# A nanobody on an Alteromonadales N-acetyltransferase: the interface, change by change

## The surface the binder covers

The target is an N-acetyltransferase from Alteromonadales, an enzyme that transfers acetyl groups. The binder is a nanobody, which reads its target mainly through three loops, CDR1, CDR2 and CDR3.

The patch in question spans two helices, a pair of strands and a short loop. One helix runs from Tyr12 to Asp25, the other includes Glu36, Thr39, Glu40 and Gln43. The strands contribute Lys72 to Tyr76 and Tyr94, and the loop adds Glu96. Two features stand out: acidic residues (Asp17, Asp25, Glu36, Glu40, Glu96) and exposed nonpolar or aromatic ones (Pro13, Ile20, Tyr76, Tyr94).

Structures and binding outcomes alike are computed here; nothing has been measured. Residues are numbered sequentially along each chain.

Target: MISLRKMKADEYPAYCDYFIADYADDLAQNYGHSIEAATELAQQTLLSSLPDGIESKKHDLLCIELNSNSSKVIGYLWHSIKASDASTFIYDFYIEAQYRGSGYGKQALNQLENLLATVGIDQIKLRVAFNNQRALALYKEVGFAISGYNMSKKITAMTNNT

Starting nanobody: QVQLVETGGGLVQPGGSLRLSCAASGFTNIILPYGWARQVPGKGLEWVSYISIFDYTKYQDSVKGRFTISRDNAKSTVYLQMNSLKPEDTAVYYCATARRRGLNRIVFDSWGQGTQVTVSS

The predicted pose of the binder on its target:
């Protein structure tokens, strides 16, 4: 059994370090950036998305806690509400590897869905990398439908070594 | 292609102080997490300290209250202030860029050449 709670101010710097590294790996893998360029892009994305850090309006930075004796954080869920179209967008959803496959991801999404319904949000949107088959399977299982594909093509420059 | 150069090591008596400096070059327009690690004689490599992009810091228990990590982003330099030094702090100290993996793991990526710290009477 898990619960969602707001991230504490003293947890936010560590979250940022995690997100930048994780998102940089994703950018490097999916778009061919060097890890250095991907890290810069990830950092710029985080800072532009959260101009006021953990207090950024319309952004909800959540910790996923395992309900045990000591209340252990096992993951993160970051989403942003767009009230104008009654939707939210999941920017990041992470569960530590040792806790995967136990239904905690499904529980977290169900709890988020219930919270959002009480405030008039009726749609959850996200992007999942094509090569993340485990996450894609989870999202389909809990009722997400594919709304489209984002595609990229690397333009191969001819290197003229004169 | 971050390059790191440590300075400030040397011989110091127990109870003394040293300040290590780590000059970074390459990606100087990126604020990165950094850390210090040390190679203690007869032990493996161990982490010492970590500083995040937002200046959140962590310390190995054996150095808490004695060591302070800091940085000057304008100079692209990371520091380790070491006070109340003990013989067991004798090691080669390395500066490294750092990345946080998941909730609890810090991985050091690009390393400096190291600087020797010897604490001896």
């Amino acid at each position: 059994m898990i619960s969602l709670r707001k991230m504490k101010a003293d947890e936010y710097p560590a979250y940022c370090d995690y997100f930048i590294a994780d998102y940089a790996d994703d950018l490097a893998q999916n778009y061919g950036h060097s890890i250095e360029a991907a890290t810069e892009l990830a950092q710029q994305t985080l800072l532009s998305s959260l101009p006021d850090g953990i207090e950024s309006k319309k952004h909800d930075l959540l910790c996923i806690e395992l309900n045990s004796n000591s209340s252990k954080v096992i993951g993160y869920l970051w989403h942003s509400i767009k009230a104008s179209d009654a939707s939210t967008f999941i920017y990041d959803f992470y569960i530590e590897a040792q806790y995967r496959g136990s239904g905690y991801g499904k529980q977290a999404l169900n709890q988020l869905e219930n919270l959002l319904a009480t405030v008039g949000i009726d749609q959850i949107k996200l992007r999942v990398a094509f090569n993340n088959q485990r996450a894609l399977a989870l999202y389909k299982e809990v009722g997400f439908a594919i709304s489209g594909y984002n595609m990229s093509k690397k333009i191969t420059a001819m290197t003229n070594n004169t | 292609q971050v390059q790191l150069v440590e300075t400030g090591g040397g011989l110091v008596q127990p109870g003394g102080s040293l300040r290590l400096s780590c000059a970074a070059s390459g990606f100087t327009n990126i604020i990165l997490p950094y850390g210090w690690a040390r190679q203690v004689p007869g032990k493996g490599l161990e982490w010492v300290s970590y500083i995040s992009i937002f200046d959140y810091t962590k310390y190995q228990d054996s150095v808490k209250g004695r060591f302070t990590i800091s940085r000057d982003n304008a100079k692209s330099t990371v520091y380790l202030q070491m006070n109340s030094l003990k013989p067991e702090d004798t090691a080669v100290y390395y500066c490294a860029t750092a990345r946080r993996r998941g909730l609890n793991r810090i991985v050091f990526d690009s390393w400096g050449q190291g600087t020797q710290v010897t604490v001896s009477s």

The starting design has no reliably modelled position on the target, so it offers no contacts to reason from.

## CDR3, the strands and the first helix

The first candidate combines Tyr56→Asn in CDR2 with Leu103→Trp in CDR3. The pair is predicted to be deleterious, and the starting design remains the running best. Neither version can be placed reliably on the target, so the contacts cannot explain the result.

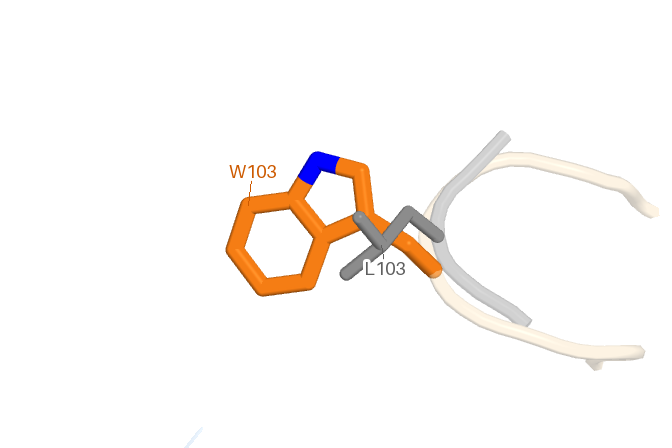
Leu103→Trp in the binder, old side chain gray and new one orange; the target's residues would be blue, but none is close enough to be drawn. Dashes in these pictures mark polar contacts in a single prediction; only those that persist from model to model count as bonds in the text.

The next candidate pairs Ile30→Val in CDR1 with Leu103→Pro in CDR3. Predicted binding is far stronger, and both changes carry forward in the new running best. A confident pose now appears: the binder's Val30 sits against target Thr39 and Glu40, while Pro103 nestles among Val73, Ile74, Tyr76, Tyr94 and Glu96. Compact, nonpolar proline plausibly suits that largely nonpolar strand surface, though the pair does not show which change matters more.

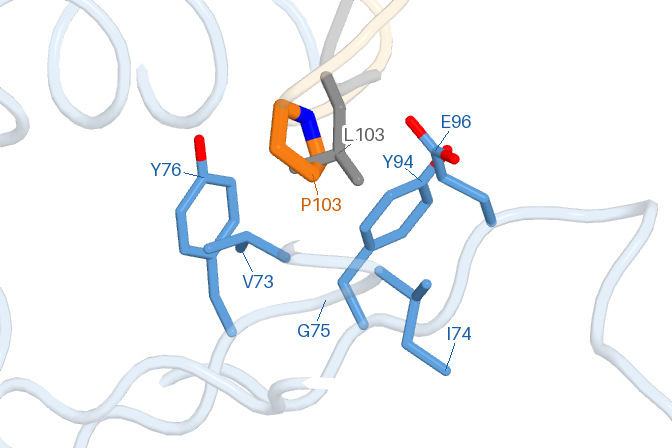
Leu103→Pro beside target residues Val73, Ile74, Gly75, Tyr76, Tyr94 and Glu96.

Now Tyr50→Val in CDR2 joins Arg100→Asn in CDR3. Together they are predicted to weaken binding severely, so the running best stands. In it, Tyr50 hydrogen-bonds to target Asp17, and Arg100 lies against Ala14, Asp17 and Tyr18. The confident pose is lost with the pair. Valine's side chain cannot hydrogen-bond and asparagine carries no positive charge, so both changes probably cost something near acidic Asp17; their shares cannot be separated.

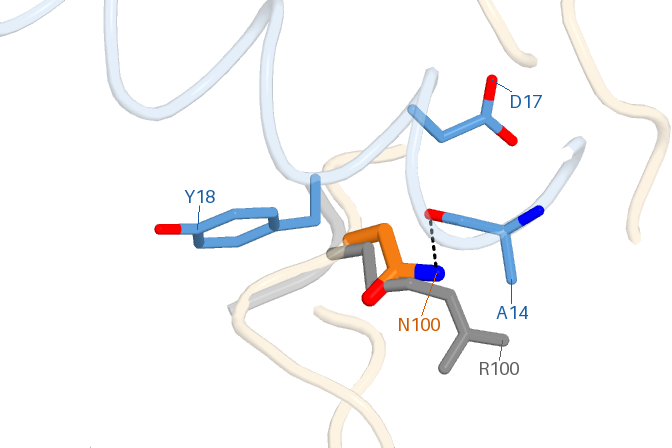
Arg100→Asn near target residues Ala14, Asp17 and Tyr18.

## CDR1 and CDR2 along the two helices

Phe27→Gln in CDR1 comes with Ile53→Leu in CDR2. This candidate is predicted to be deleterious and is set aside. Yet Gln27 still touches target Glu36, as Phe27 did, and residue 53 keeps its backbone hydrogen bond to Asp17 while Leu53 gains contact with Ile20. Nearby, Phe54 loses Pro13 and picks up Ile20, and Val30 shifts from Glu40 to Glu36. These mixed exchanges do not clearly explain the loss.

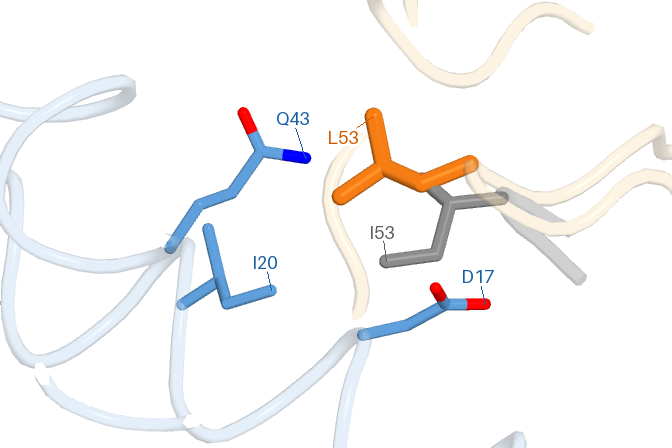
Ile53→Leu near target residues Asp17, Ile20 and Gln43.

Another candidate carries Phe27→Met in CDR1 and Tyr56→Leu in CDR2. It is predicted to be neutral, and the running best is unchanged. Met27 keeps the contact with Glu36 and adds Thr39; Leu56 settles more firmly on Pro13, which Tyr56 only grazes. The extra contact brings no predicted gain, a reminder that more touching is not automatically better.

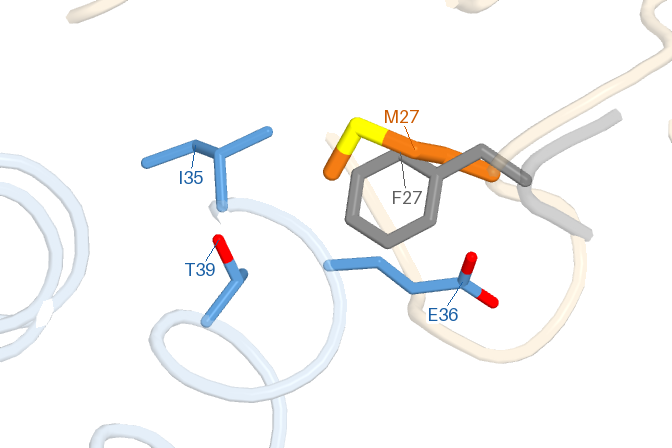
Phe27→Met near target residues Ile35, Glu36 and Thr39.

Ile31→Pro, also in CDR1, is tried alone. Predicted binding hardly moves, and the change is not kept. Either side chain makes only marginal contact with target Gln43, so this position probably contributes little directly.

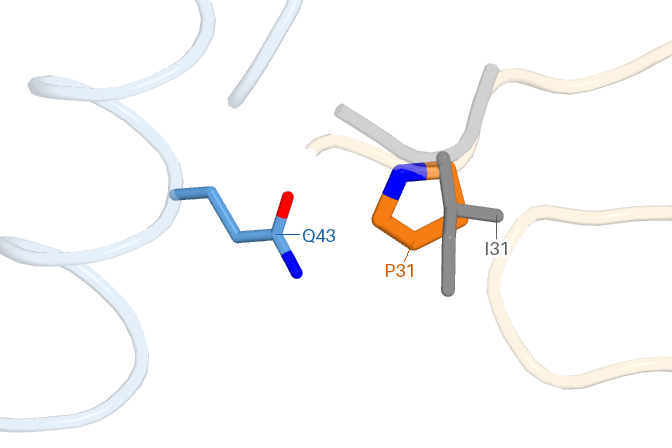
Ile31→Pro near target residue Gln43.

Phe54→Ser in CDR2 and Arg99→Glu in CDR3 arrive together. Predicted binding is weaker, and neither change is retained. Phe54 had rested on target Pro13 and Cys16; Ser54 merely brushes Pro13. Arg99 had formed a salt bridge with Asp25 and a side-chain hydrogen bond to the backbone of Ala21, and Glu99 keeps only a faint contact with Ala21. Placing a negative charge near Asp25 likely hurts, but the smaller, polar serine may contribute too.

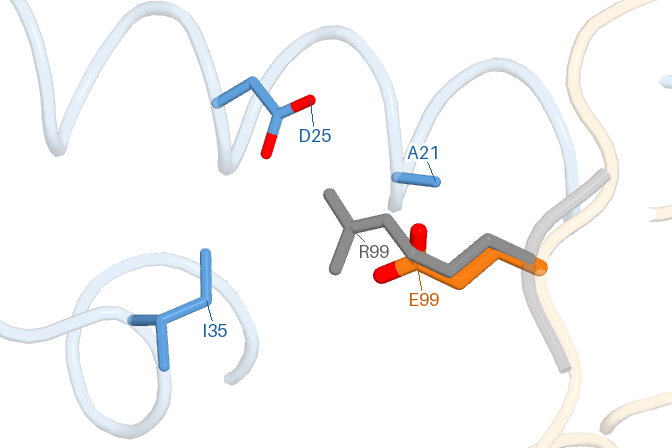
Arg99→Glu near target residues Ala21, Asp25 and Ile35.

Phe27→Leu gets a trial of its own. It is predicted to be neutral, leaving the running best in place. Leu27 has a lighter hold on Glu36 than Phe27, and Arg99's hydrogen bond to the Ala21 backbone disappears from the model. Since predicted binding holds up anyway, an aromatic ring at position 27 is probably not essential.

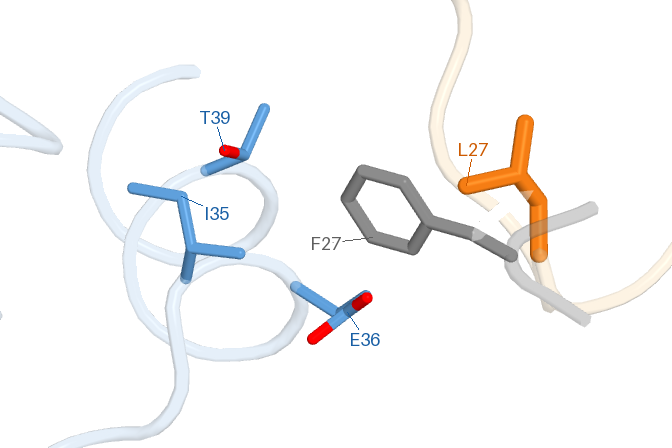
Phe27→Leu near target residues Ile35, Glu36 and Thr39.

## From the acidic helix to the strand tyrosines

Pro33→Ala in CDR1 is combined with Ser52→Asn in CDR2. The result is predicted to be strongly deleterious, and the running best stays. Pro33 had lain against target Asp17, with Ser52 just within reach of the same residue; the new pair has no confident pose. Alanine offers less surface and asparagine is bulkier than serine, so either could disturb this spot, and the candidate cannot say which does.

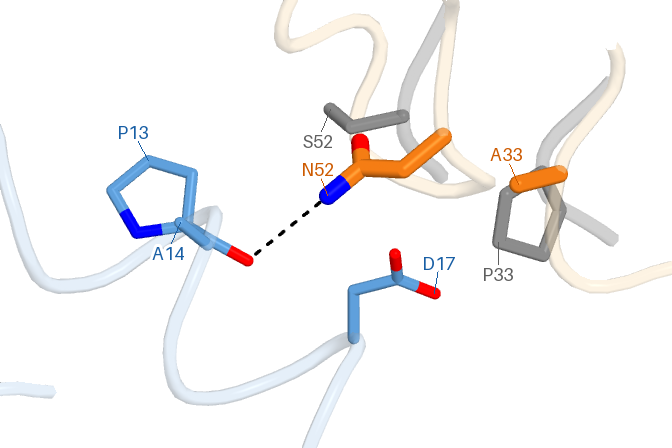
Pro33→Ala and Ser52→Asn near target residues Pro13, Ala14 and Asp17.

Leu32→Ser in CDR1 and Arg99→Phe in CDR3 form the next pair. Predicted binding is far weaker, and both are dropped. Leu32 had only skimmed target Thr39, and Ser32 has no lasting contact. Phe99 still touches Ala21 but gives up the hydrogen bond and the salt bridge with Asp25. New contacts from Ile53 to Ile20 and from Phe54 to Leu47 do not compensate. Loss of positive charge at position 99 is a likely contributor.

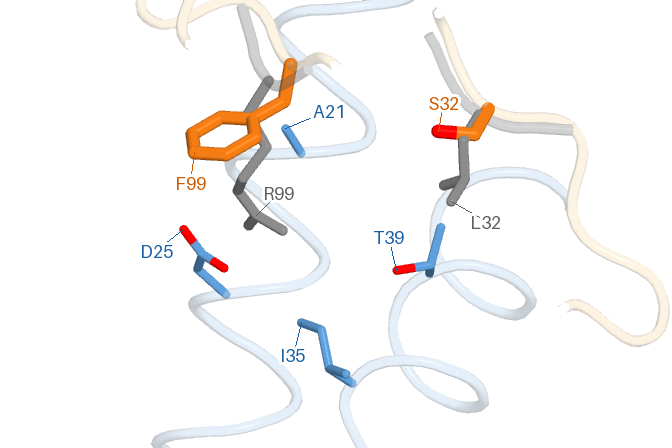
Leu32→Ser and Arg99→Phe near target residues Ala21, Asp25, Ile35 and Thr39.

Arg100→Phe is a single change in CDR3, and it is predicted to weaken binding drastically. The running best keeps its arginine. Arg100's contacts with target Ala14, Asp17 and Tyr18 vanish along with the confident pose. Phenylalanine has size but no charge, which suggests that bulk alone cannot replace arginine beside Asp17.

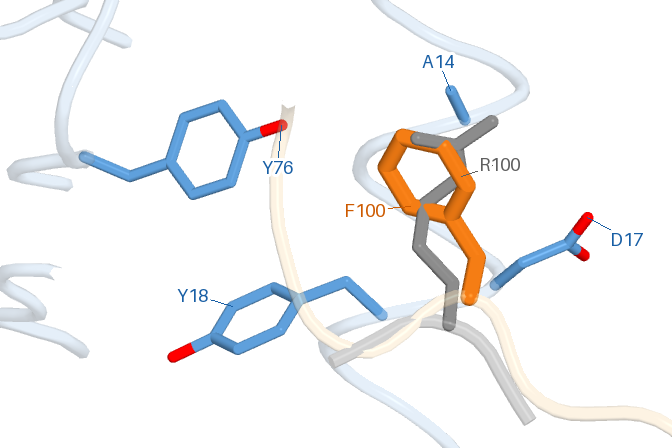
Arg100→Phe near target residues Ala14, Asp17, Tyr18 and Tyr76.

Asn29→Tyr and Leu32→Arg both fall in CDR1. The candidate is predicted to be neutral and is not adopted. The slight contacts of Asn29 with target Glu40 and of Leu32 with Thr39 both go. Elsewhere, Val30 loses Glu40, Phe54 trades Pro13 for Leu47, Ile53 gains Ile20 and Pro103 loses Tyr94. Gains and losses may roughly cancel.

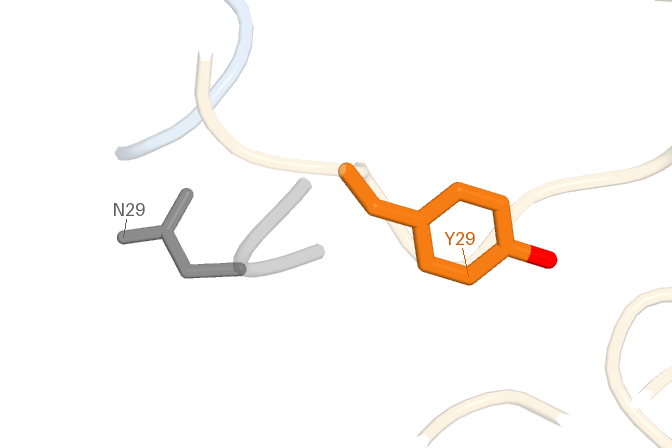
Asn29→Tyr, with the old binder laid onto the new pose and no target residue close enough to be drawn.

Gly102→Gln, alone in CDR3, is predicted to be severely deleterious, so the glycine stays. Gly102 lies lightly against target Tyr18, Tyr76, Tyr94 and Glu96, and no confident pose survives the change. Glycine has no side chain; a long one here probably crowds the closely packed surroundings.

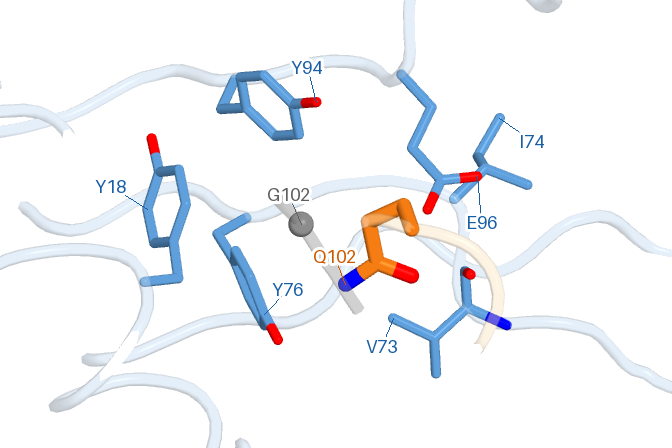
Gly102→Gln, laid onto the earlier design's pose, near target residues Tyr18, Val73, Ile74, Tyr76, Tyr94 and Glu96.

## CDR2 beside Pro13

Tyr56→Ala is made alone in CDR2. It is predicted to strengthen binding and joins the running best. Ala56 sits snugly on target Pro13, where Tyr56 had barely reached, although Asn104 loses its contact with Lys72. A small nonpolar side chain may simply fit better against proline here.

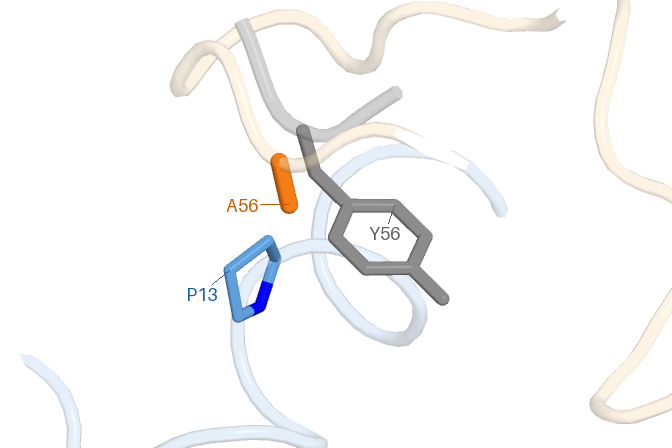
Tyr56→Ala near target residue Pro13.

Phe54→Leu in CDR2 is joined by Asp109→Thr in CDR3. Predicted binding is stronger again, and both changes are carried forward. Leu54 retains Phe54's contacts with target Tyr12, Pro13 and Cys16, and neighboring Ile53 gains Cys16. Residue 109 has no steady target contact before or after. Leucine evidently preserves the nonpolar packing, but the contacts do not settle which change brings the benefit.

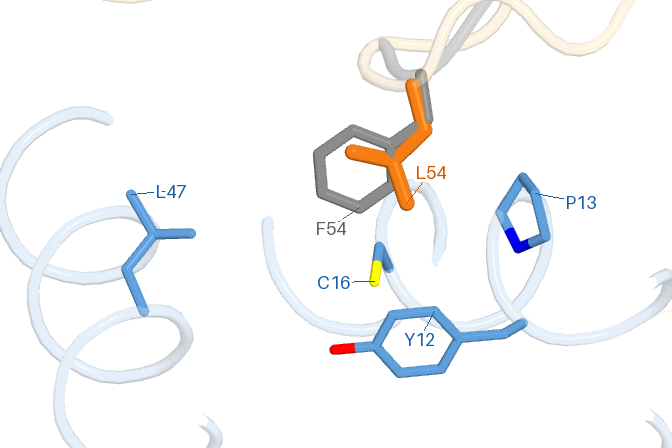
Phe54→Leu near target residues Tyr12, Pro13, Cys16 and Leu47.

This last candidate is the overall best, predicted to bind far more strongly than the starting design. It carries Ile30→Val, Leu103→Pro, Tyr56→Ala, Phe54→Leu and Asp109→Thr.

Final nanobody: QVQLVETGGGLVQPGGSLRLSCAASGFTNVILPYGWARQVPGKGLEWVSYISILDATKYQDSVKGRFTISRDNAKSTVYLQMNSLKPEDTAVYYCATARRRGPNRIVFTSWGQGTQVTVSS

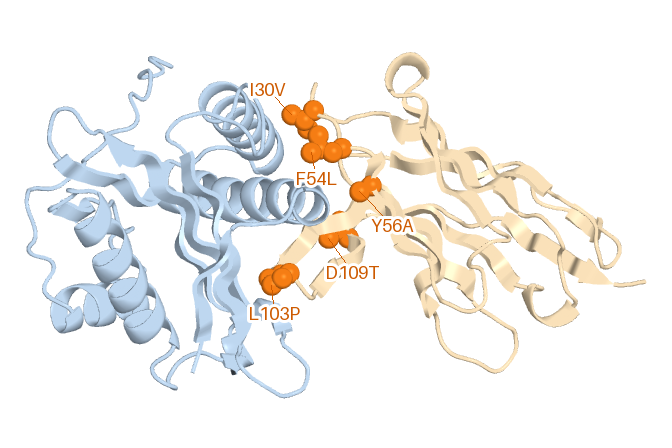
The whole final complex, with the target pale blue, the binder pale orange and the side chains that differ from the start shown as orange spheres.

## What this target wants from a binder

The predictions favor positive charge facing the acidic first helix. Arg100 has the clearest support: phenylalanine alone was costly there, and asparagine was costly as part of a pair. Arg99, which reaches Asp25 and the Ala21 backbone, fared poorly as glutamate or phenylalanine, though always alongside another change. Arg101 also forms a salt bridge with Asp25 in the final model, but was never varied.

Around Asp17, the models favor keeping Tyr50, for its hydrogen bond, and Pro33 with Ser52; both lessons rest on paired changes. Against Pro13 and Cys16, nonpolar CDR2 side chains look suitable: alanine at 56, supported on its own, and leucine at 54, supported only in a pair.

At the strands, Pro103 suits the nonpolar surface, again with shared credit, while Gly102 should stay free of a bulky side chain. Asn104 adds hydrogen bonds to Glu96 and the Val73 backbone, though it was never tested. The edge of CDR1 is more forgiving: position 27 accepts leucine, and position 31 accepts proline, without predicted loss. Above all, the predictions advise against removing the arginines' charge or crowding Gly102.